# Fitting a nanobody to an acidic, aromatic site

The site on this DUF402 domain-containing protein from Actinomycetes posed a mixed chemical problem. It combined tryptophan and phenylalanine rings with many acidic side chains, so a binder had to cover nonpolar surface without stranding carboxylates away from water. All structures and binding changes here were computed, not measured.

Target sequence: MTRWFRTYWDEEDIWFYFEVDADGWVNRQVELRGPDGIPIVAASLTEWQQAQAAGRLSQYEATYGLTAESPVQEWDGYEPHALTAAEFEDVWNRARRHLRSNH

Starting nanobody: QVQLQESGGGLVQAGGSLRLSCAKSGRDSIIREMGWFRQAPGKEREFVAAITLFGGPTNYADSVKGRFTILRDKGMNTAYLQMNSLEPEDTAVYYCAASRRLFALDGSYDFWGQGTQVTVSS

This is the structural model for those sequences.
């Protein structure tokens, strides 16, 4: 079952938002920095794989960043806060618009 | 630009301990993983250990498991390598490396330090 959560890194003032599949892999990731929540990452594993296959990986990563590259069950040391799919989708869409415009 | 500076290397007797430090300066890029590599004379650079932002499983080379421990501060501004039960085979230049990726795959480290010498005498 797909699930969504966010977690906070207070030293750098970054909120991480994750969409995670049933096997624990991150499908989409958003990172918002600072009090204004400025997007710095809004990346999809599927898009990353497509960009790699098309030879455009460097451009993709420069624009949208990367997803975490291990299953979340291997993580610790963080405080997850559950989200609904709609909450995640709203954050994703806003972050994608921002990064496309400011790329 | 992110810059990495290692310290804490030196000469130590076999069975001894050293603690290496790697200080990050510059804030152009957000670092989500730090690691240690080493290179002995005449050999290829090899992976030693890595640590990520969310704590997750730390990766260690088989040759150092149980003897070395990688640590970091919460801001990922400093990484440490605690080296215990040192052996002459641990003699090498130790390099700090840093990645913008969360749990970087296969040598995707973006920034590298200049290295610090560790010499283990018998």
């Amino acid at each position: 079952m797909t699930r969504w959560f966010r977690t906070y890194w207070d030293e750098e003032d970054i909120w991480f938002y994750f969409e995670v599949d049933a096997d624990g892999w991150v499908n989409r990731q958003v990172e918002l920095r600072g009090p204004d929540g400025i997007p710095i990452v809004a990346a999809s594993l599927t898009e990353w794989q497509q960009a790699q296959a098309a030879g455009r990986l460097s451009q993709y990563e420069a624009t949208y960043g990367l997803t975490a590259e291990s299953p979340v069950q291997e993580w610790d040391g963080y405080e997850p806060h559950a989200l609904t799919a709609a909450e995640f989708e709203d954050v994703w869409n806003r972050a994608r618009r921002h990064l496309r415009s400011n790329h | 630009q992110v810059q990495l500076q290692e310290s804490g290397g030196g000469l130590v007797q076999a069975g001894g301990s050293l603690r290496l430090s790697c200080a990050k300066s510059g804030r152009d890029s957000i670092i989500r993983e730090m690691g240690w590599f080493r290179q002995a004379p005449g050999k290829e650079r090899e992976f030693v250990a890595a640590i990520t932002l969310f704590g997750g499983p730390t990766n260690y080379a088989d040759s150092v498991k149980g003897r070395f421990t990688i640590l970091r501060d919460k801001g990922m501004n400093t990484a440490y390598l605690q080296m215990n039960s040192l052996e002459p085979e641990d003699t090498a230049v130790y390099y700090c490396a840093a990645s913008r990726r969360l749990f970087a795959l296969d040598g995707s480290y973006d920034f590298w330090g200049q290295g610090t010498q560790v010499t283990v005498s018998s």

Residues are numbered sequentially along each chain, not by an antibody scheme. Every replacement was made in the nanobody.

## 1. Proline in place of Phe54

Phe54, in CDR2, lay against the target's Thr7, Phe16, Phe18, Trp75 and Tyr78, and shared a backbone hydrogen bond with its Asp76. With proline, predicted affinity fell, and the starting design remained the current lead. No reliable complex emerged, although losing so broad a contact was a plausible cause.

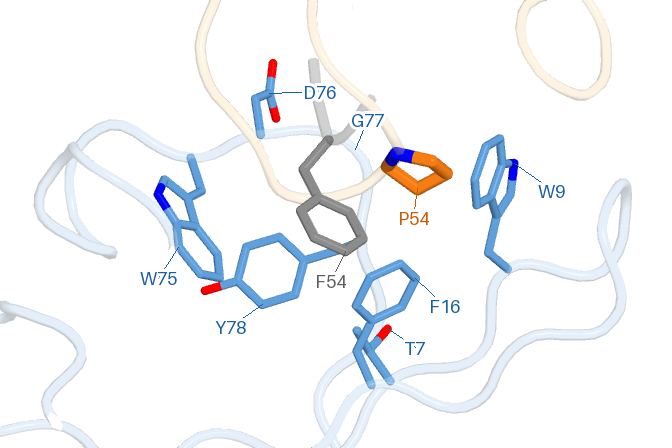
Proline (orange) in place of Phe54 (gray), with target residues including Phe16, Trp75 and Tyr78 (blue). Here and below, any dashes link polar atoms that lie close in one sampled model; some don't hold up in repeat predictions, and the text doesn't count them.

## 2. Proline in place of Phe54, aspartate in place of Gly56

The same proline was paired with a replacement of Gly56, which only grazed target residues Glu74, Trp75 and Asp76. The modelled interaction got weaker, and both were dropped. The binding geometry was again uncertain; that acidic loop may also have repelled the aspartate.

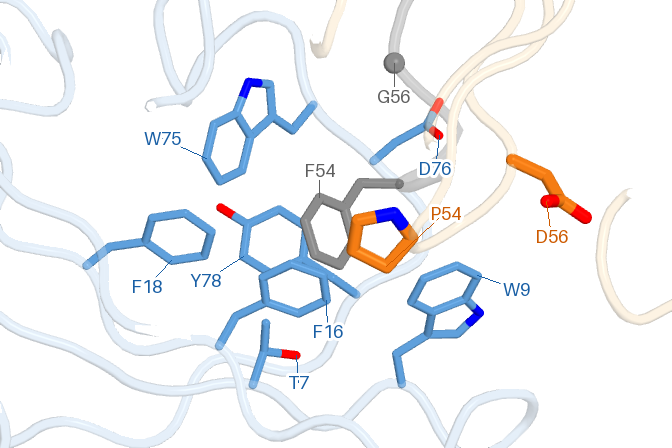
Pro54 and Asp56 replacements, with target Trp75, Asp76 and Tyr78.

## 3. Glycine in place of Asp110

Asp110, in CDR3, had no persistent target contact. Predicted affinity rose with glycine, making this the current lead.

Glycine made no lasting contact either, but the interface rearranged. Among the changes, binder Arg72 gained a salt bridge to target Glu11, while binder Arg101 lost one to target Glu61. Extra loop freedom or reduced negative charge may have helped.

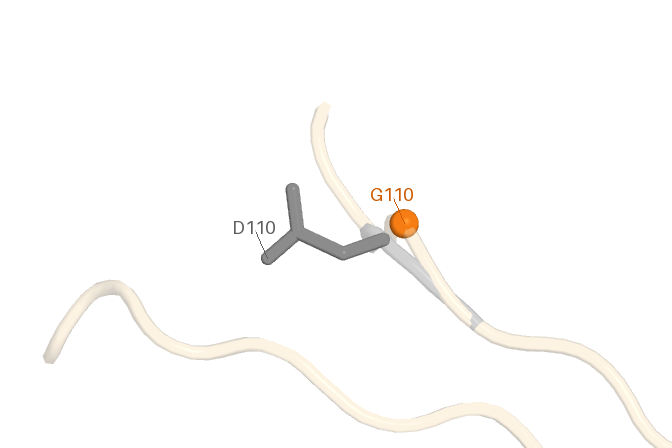
Glycine in place of Asp110, with the old binder laid onto the new pose.

## 4. Tyrosine in place of Phe54

Phe54 now touched target Thr7, Gly77 and Tyr78. Tyrosine added just a hydroxyl, yet predicted affinity fell sharply and the replacement was discarded. The hydroxyl may have fitted poorly, but there was no dependable structure to show it.

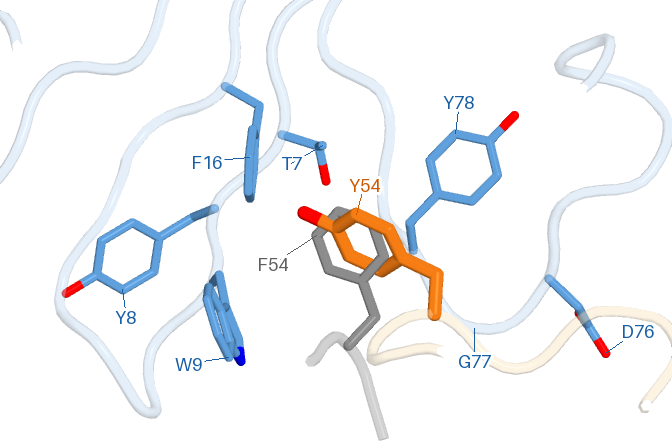
Tyrosine in place of Phe54, with target Thr7, Gly77 and Tyr78.

## 5. Lysine in place of Arg32

Arg32, in CDR1, formed a salt bridge with target Glu31. Predicted affinity was essentially unchanged, so arginine stayed. Lysine preserved the bridge and also leaned on target Phe16, suggesting that either positive side chain could serve.

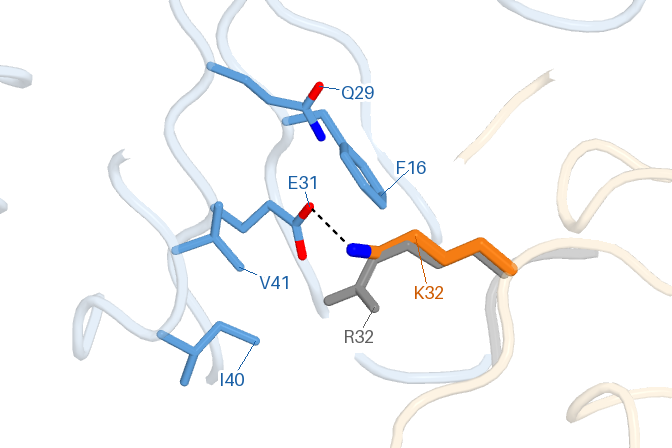
Lysine in place of Arg32, with target Phe16 and Glu31.

## 6. Proline in place of Phe54, glutamate in place of Gly107

Phe54 still met target Thr7, Gly77 and Tyr78, while Gly107 in CDR3 had no stable target partner. The modelled interaction got stronger, and both replacements were kept.

Pro54 settled against target Trp9 and Phe16, and binder Leu102 reached target Phe18. Glu107 formed no lasting contact. Proline's ring generally suits aromatic faces, but given step 1, its fit probably depended on Gly110, Glu107 or both.

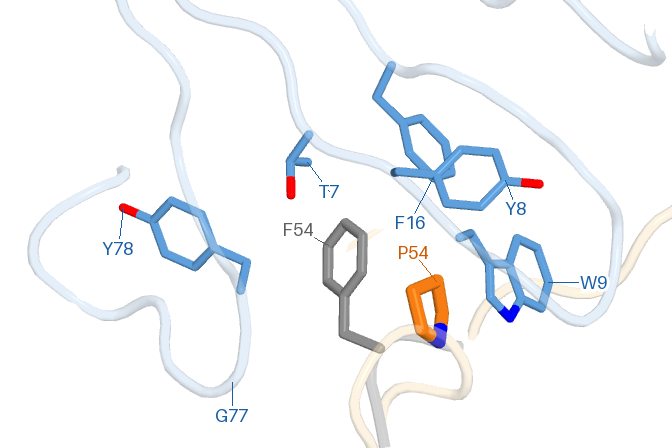
Proline in place of Phe54, with target Trp9 and Phe16.

## 7. Lysine in place of Arg32, threonine in place of Gly55

Arg32 paired with target Glu31, and Gly55 in CDR2 brushed target Gly77. Predicted affinity fell, leaving the current lead unchanged.

Lysine behaved as before, while threonine touched target Gly77 and Tyr78 and hydrogen-bonded to the Asp76 backbone. Binder Ile30 lost target Ile14, but the contacts did not clearly explain the decline.

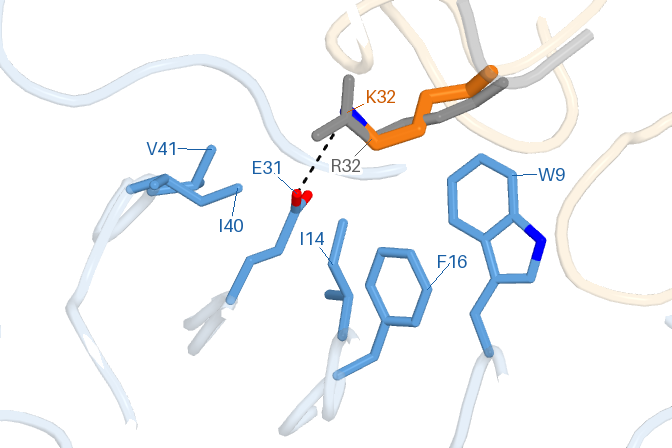
Lysine in place of Arg32, with target Ile14, Phe16 and Glu31.

## 8. Phenylalanine in place of Arg32, glutamate in place of Leu102

Arg32 supplied the bridge to target Glu31. Leu102, in CDR3, nestled against target Phe16, Phe18 and Ala68, with a backbone hydrogen bond to Glu69. The modelled interaction became far weaker, and the pair was rejected.

The nanobody could not be placed reliably. Removing a salt bridge and putting a carboxylate into a nonpolar patch could each have been costly.

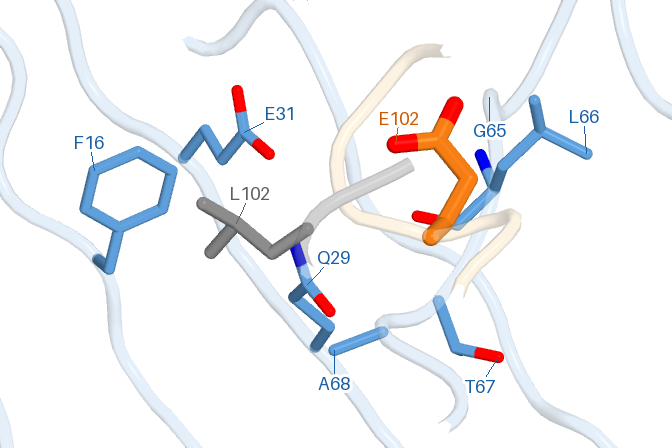
Glutamate in place of Leu102, laid onto the earlier pose, with target Phe16 and Ala68.

## 9. Lysine in place of Arg32, serine in place of Pro57

Arg32 again held target Glu31, and Pro57 in CDR2 rested on target Asp76 and Gly77. Predicted affinity rose, and this became the current lead.

Lys32 kept the bridge and added target Phe16, while Ser57 hydrogen-bonded to the side chain and backbone of Asp76. Elsewhere, binder Arg101 gained a hydrogen bond to target Thr67, and binder Ile30 lost its packing. Since lysine alone had been neutral, serine's hydroxyl may have mattered, though this step did not isolate it.

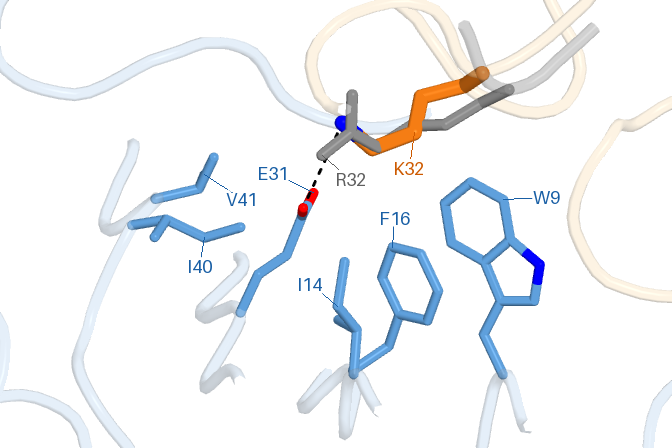
Lysine in place of Arg32, with target Trp9, Phe16 and Glu31.

## 10. Phenylalanine in place of Pro54

Pro54 sat on target Trp9 and Phe16. Restoring the original residue weakened the modelled interaction, so proline stayed. The nanobody shifted, with phenylalanine meeting target Thr7, Trp75, Gly77 and Tyr78, and binder Arg101 losing a hydrogen bond to target Thr67. This background apparently suited the smaller ring.

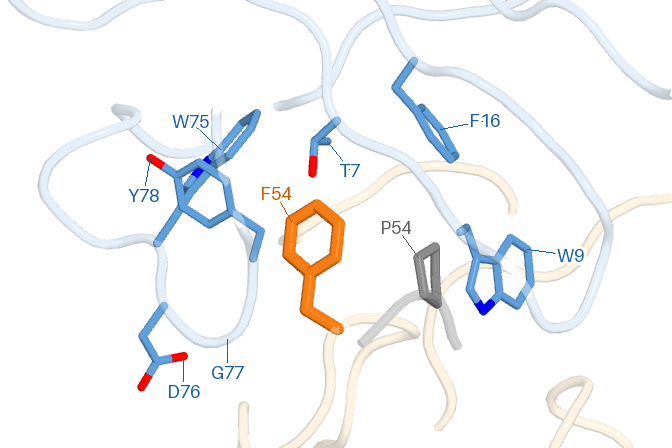
Phenylalanine in place of Pro54, with target Trp9, Trp75 and Tyr78.

## 11. Arginine in place of Ser57, serine in place of Arg101

Ser57 hydrogen-bonded to target Asp76. Arg101, in CDR3, engaged the target through packing on Leu66, hydrogen bonds to Thr67 and a salt bridge to Glu69. Predicted affinity fell steeply, and neither replacement was kept.

Arg57 bonded to the target's Glu74 backbone instead. Ser101 hydrogen-bonded to Glu69 but could not balance its charge, and binder Arg100 lost target Glu61 and Leu66. A loosened CDR3 probably contributed.

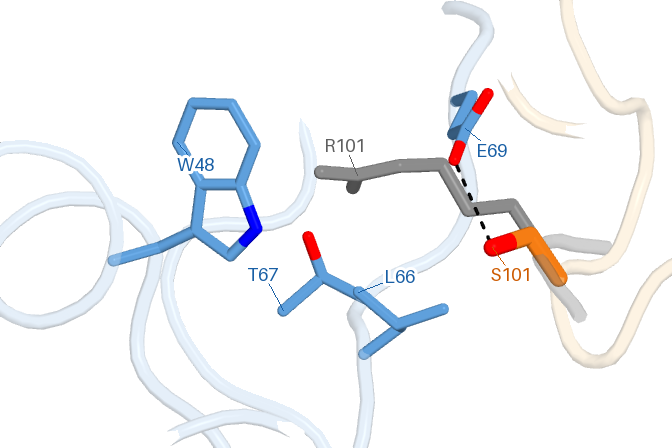
Serine in place of Arg101, with target Leu66, Thr67 and Glu69.

## 12. Threonine in place of Gly55

Gly55 made only glancing contact with target Gly77. Threonine strengthened the modelled interaction and joined the current lead.

It covered target Gly77 and Tyr78, and binder Ile30 regained target Trp9 and Ile14. The added packing seemingly outweighed binder Ser57's lost bond to the target's Asp76 backbone. In step 7, the same Lys32 and Thr55 had accompanied Pro57, so threonine's benefit probably depended on Ser57.

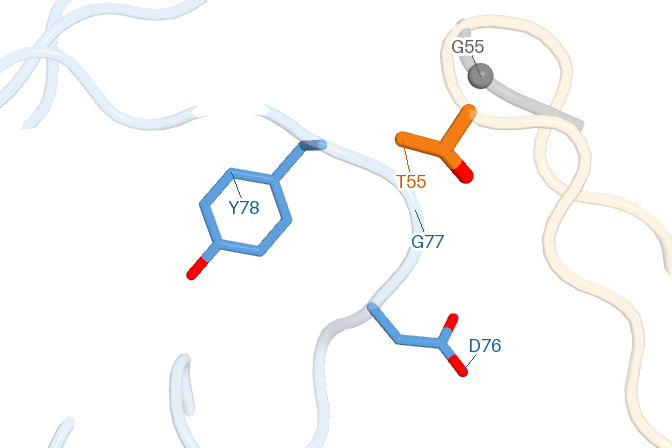
Threonine in place of Gly55, with target Asp76, Gly77 and Tyr78.

## 13. Asparagine in place of Gly56, proline in place of Asp106

Neither Gly56 in CDR2 nor Asp106 in CDR3 consistently touched the target. Predicted affinity rose, and both replacements were carried forward. The contacts were unchanged and offered no explanation, though stiffer loops or one less negative charge were possibilities.

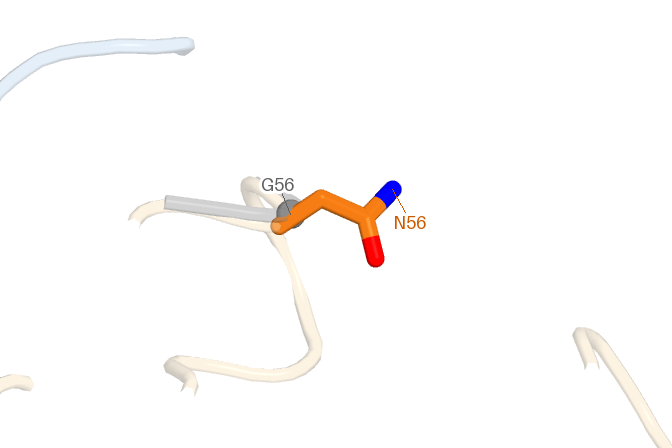
Asparagine in place of Gly56.

## 14. Glutamine in place of Phe103

Phe103, in CDR3, lay on target Trp75 and hydrogen-bonded through its backbone to target Ser70. The modelled interaction held about level, and phenylalanine stayed. Glutamine kept both partners and made side-chain hydrogen bonds to target Ser70 and Tyr78, perhaps compensating for the missing ring.

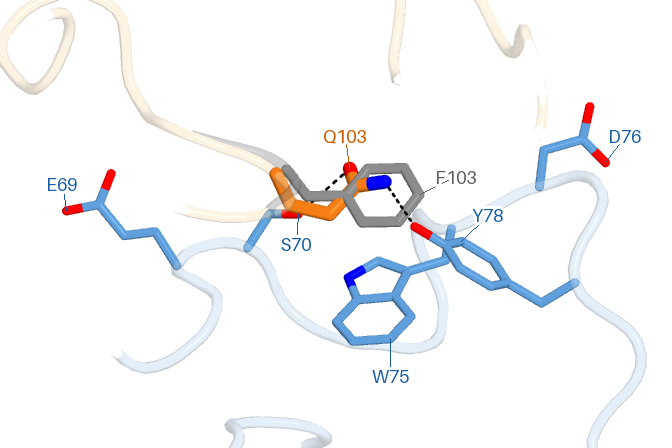
Glutamine in place of Phe103, with target Ser70, Trp75 and Tyr78.

## 15. Methionine in place of Ile30, tyrosine in place of Pro54

Ile30, in CDR1, touched target Trp9 and Ile14, while Pro54 touched target Trp9 and Phe16. A large fall in predicted affinity ruled the pair out.

Methionine moved to target Ile40 and Val41. Tyrosine packed widely and hydrogen-bonded to target Thr7, but binder Arg100 lost target Glu61 and Leu66. Accommodating the new side chains may have pulled CDR3 out of position.

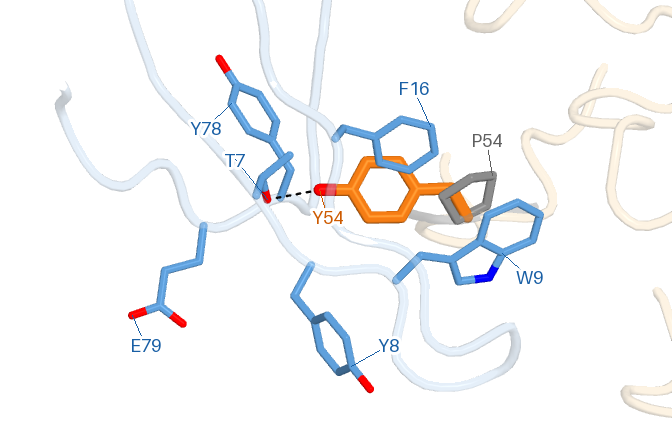
Tyrosine in place of Pro54, with target Thr7, Trp9 and Phe16.

## 16. Tyrosine in place of Lys32, aspartate in place of Thr52

Lys32 lay along target Trp9 and Phe16 and bridged to Glu31, while Thr52 in CDR2 had no regular target contact. The modelled interaction got weaker, and the current lead stood.

Tyrosine retained the packing but reduced the salt bridge to a hydrogen bond, and Asp52 found no steady partner. Both made the binder more negative, which possibly hurt at this acidic site.

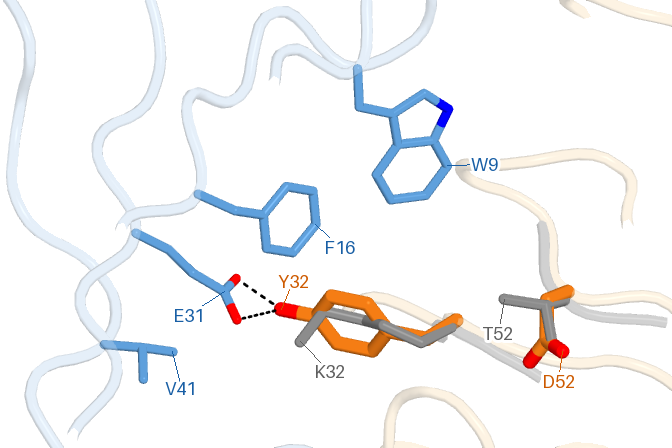
Tyr32 and Asp52 replacements, with target Trp9, Phe16 and Glu31.

## The resulting design and its lessons

The best design came from step 13, with predicted affinity far above the start and a confidently modelled interface. Its new residues were Lys32, Pro54, Thr55, Asn56, Ser57, Pro106, Glu107 and Gly110.

Final sequence: QVQLQESGGGLVQAGGSLRLSCAKSGRDSIIKEMGWFRQAPGKEREFVAAITLPTNSTNYADSVKGRFTILRDKGMNTAYLQMNSLEPEDTAVYYCAASRRLFALPESYGFWGQGTQVTVSS

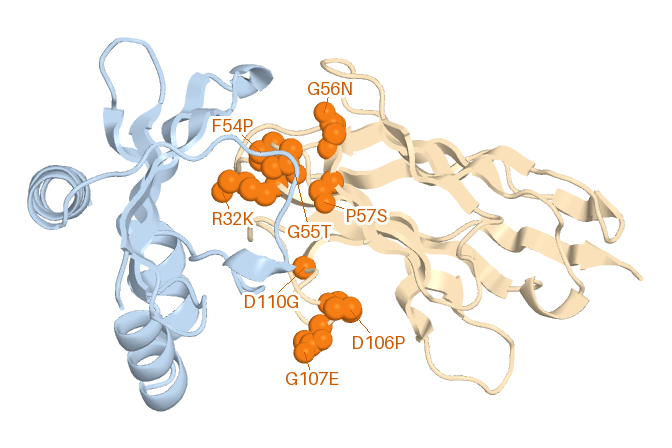
The final complex, with the target pale blue, the binder pale orange and changed side chains as orange spheres.

The predictions favored positive side chains facing the target's glutamates: binder Lys32, Arg72, Arg100 and Arg101 met Glu31, Glu11, Glu61 and Glu69, respectively. Nonpolar binder residues Ile30, Leu53, Pro54 and Leu102 covered the patch around target Trp9 and Phe16. Small hydroxyl-bearing residues at binder positions 55 and 57 together suited the target's Asp76–Tyr78 loop. Binder position 103, anchored through its backbone, accepted phenylalanine or glutamine.

The predictions disfavored tyrosine at binder position 54, along with paired replacements that removed the charge at 32 or 101 or put an acid at 102. They favored Pro54 and Thr55 only alongside other replacements, so neither should be assumed to work alone.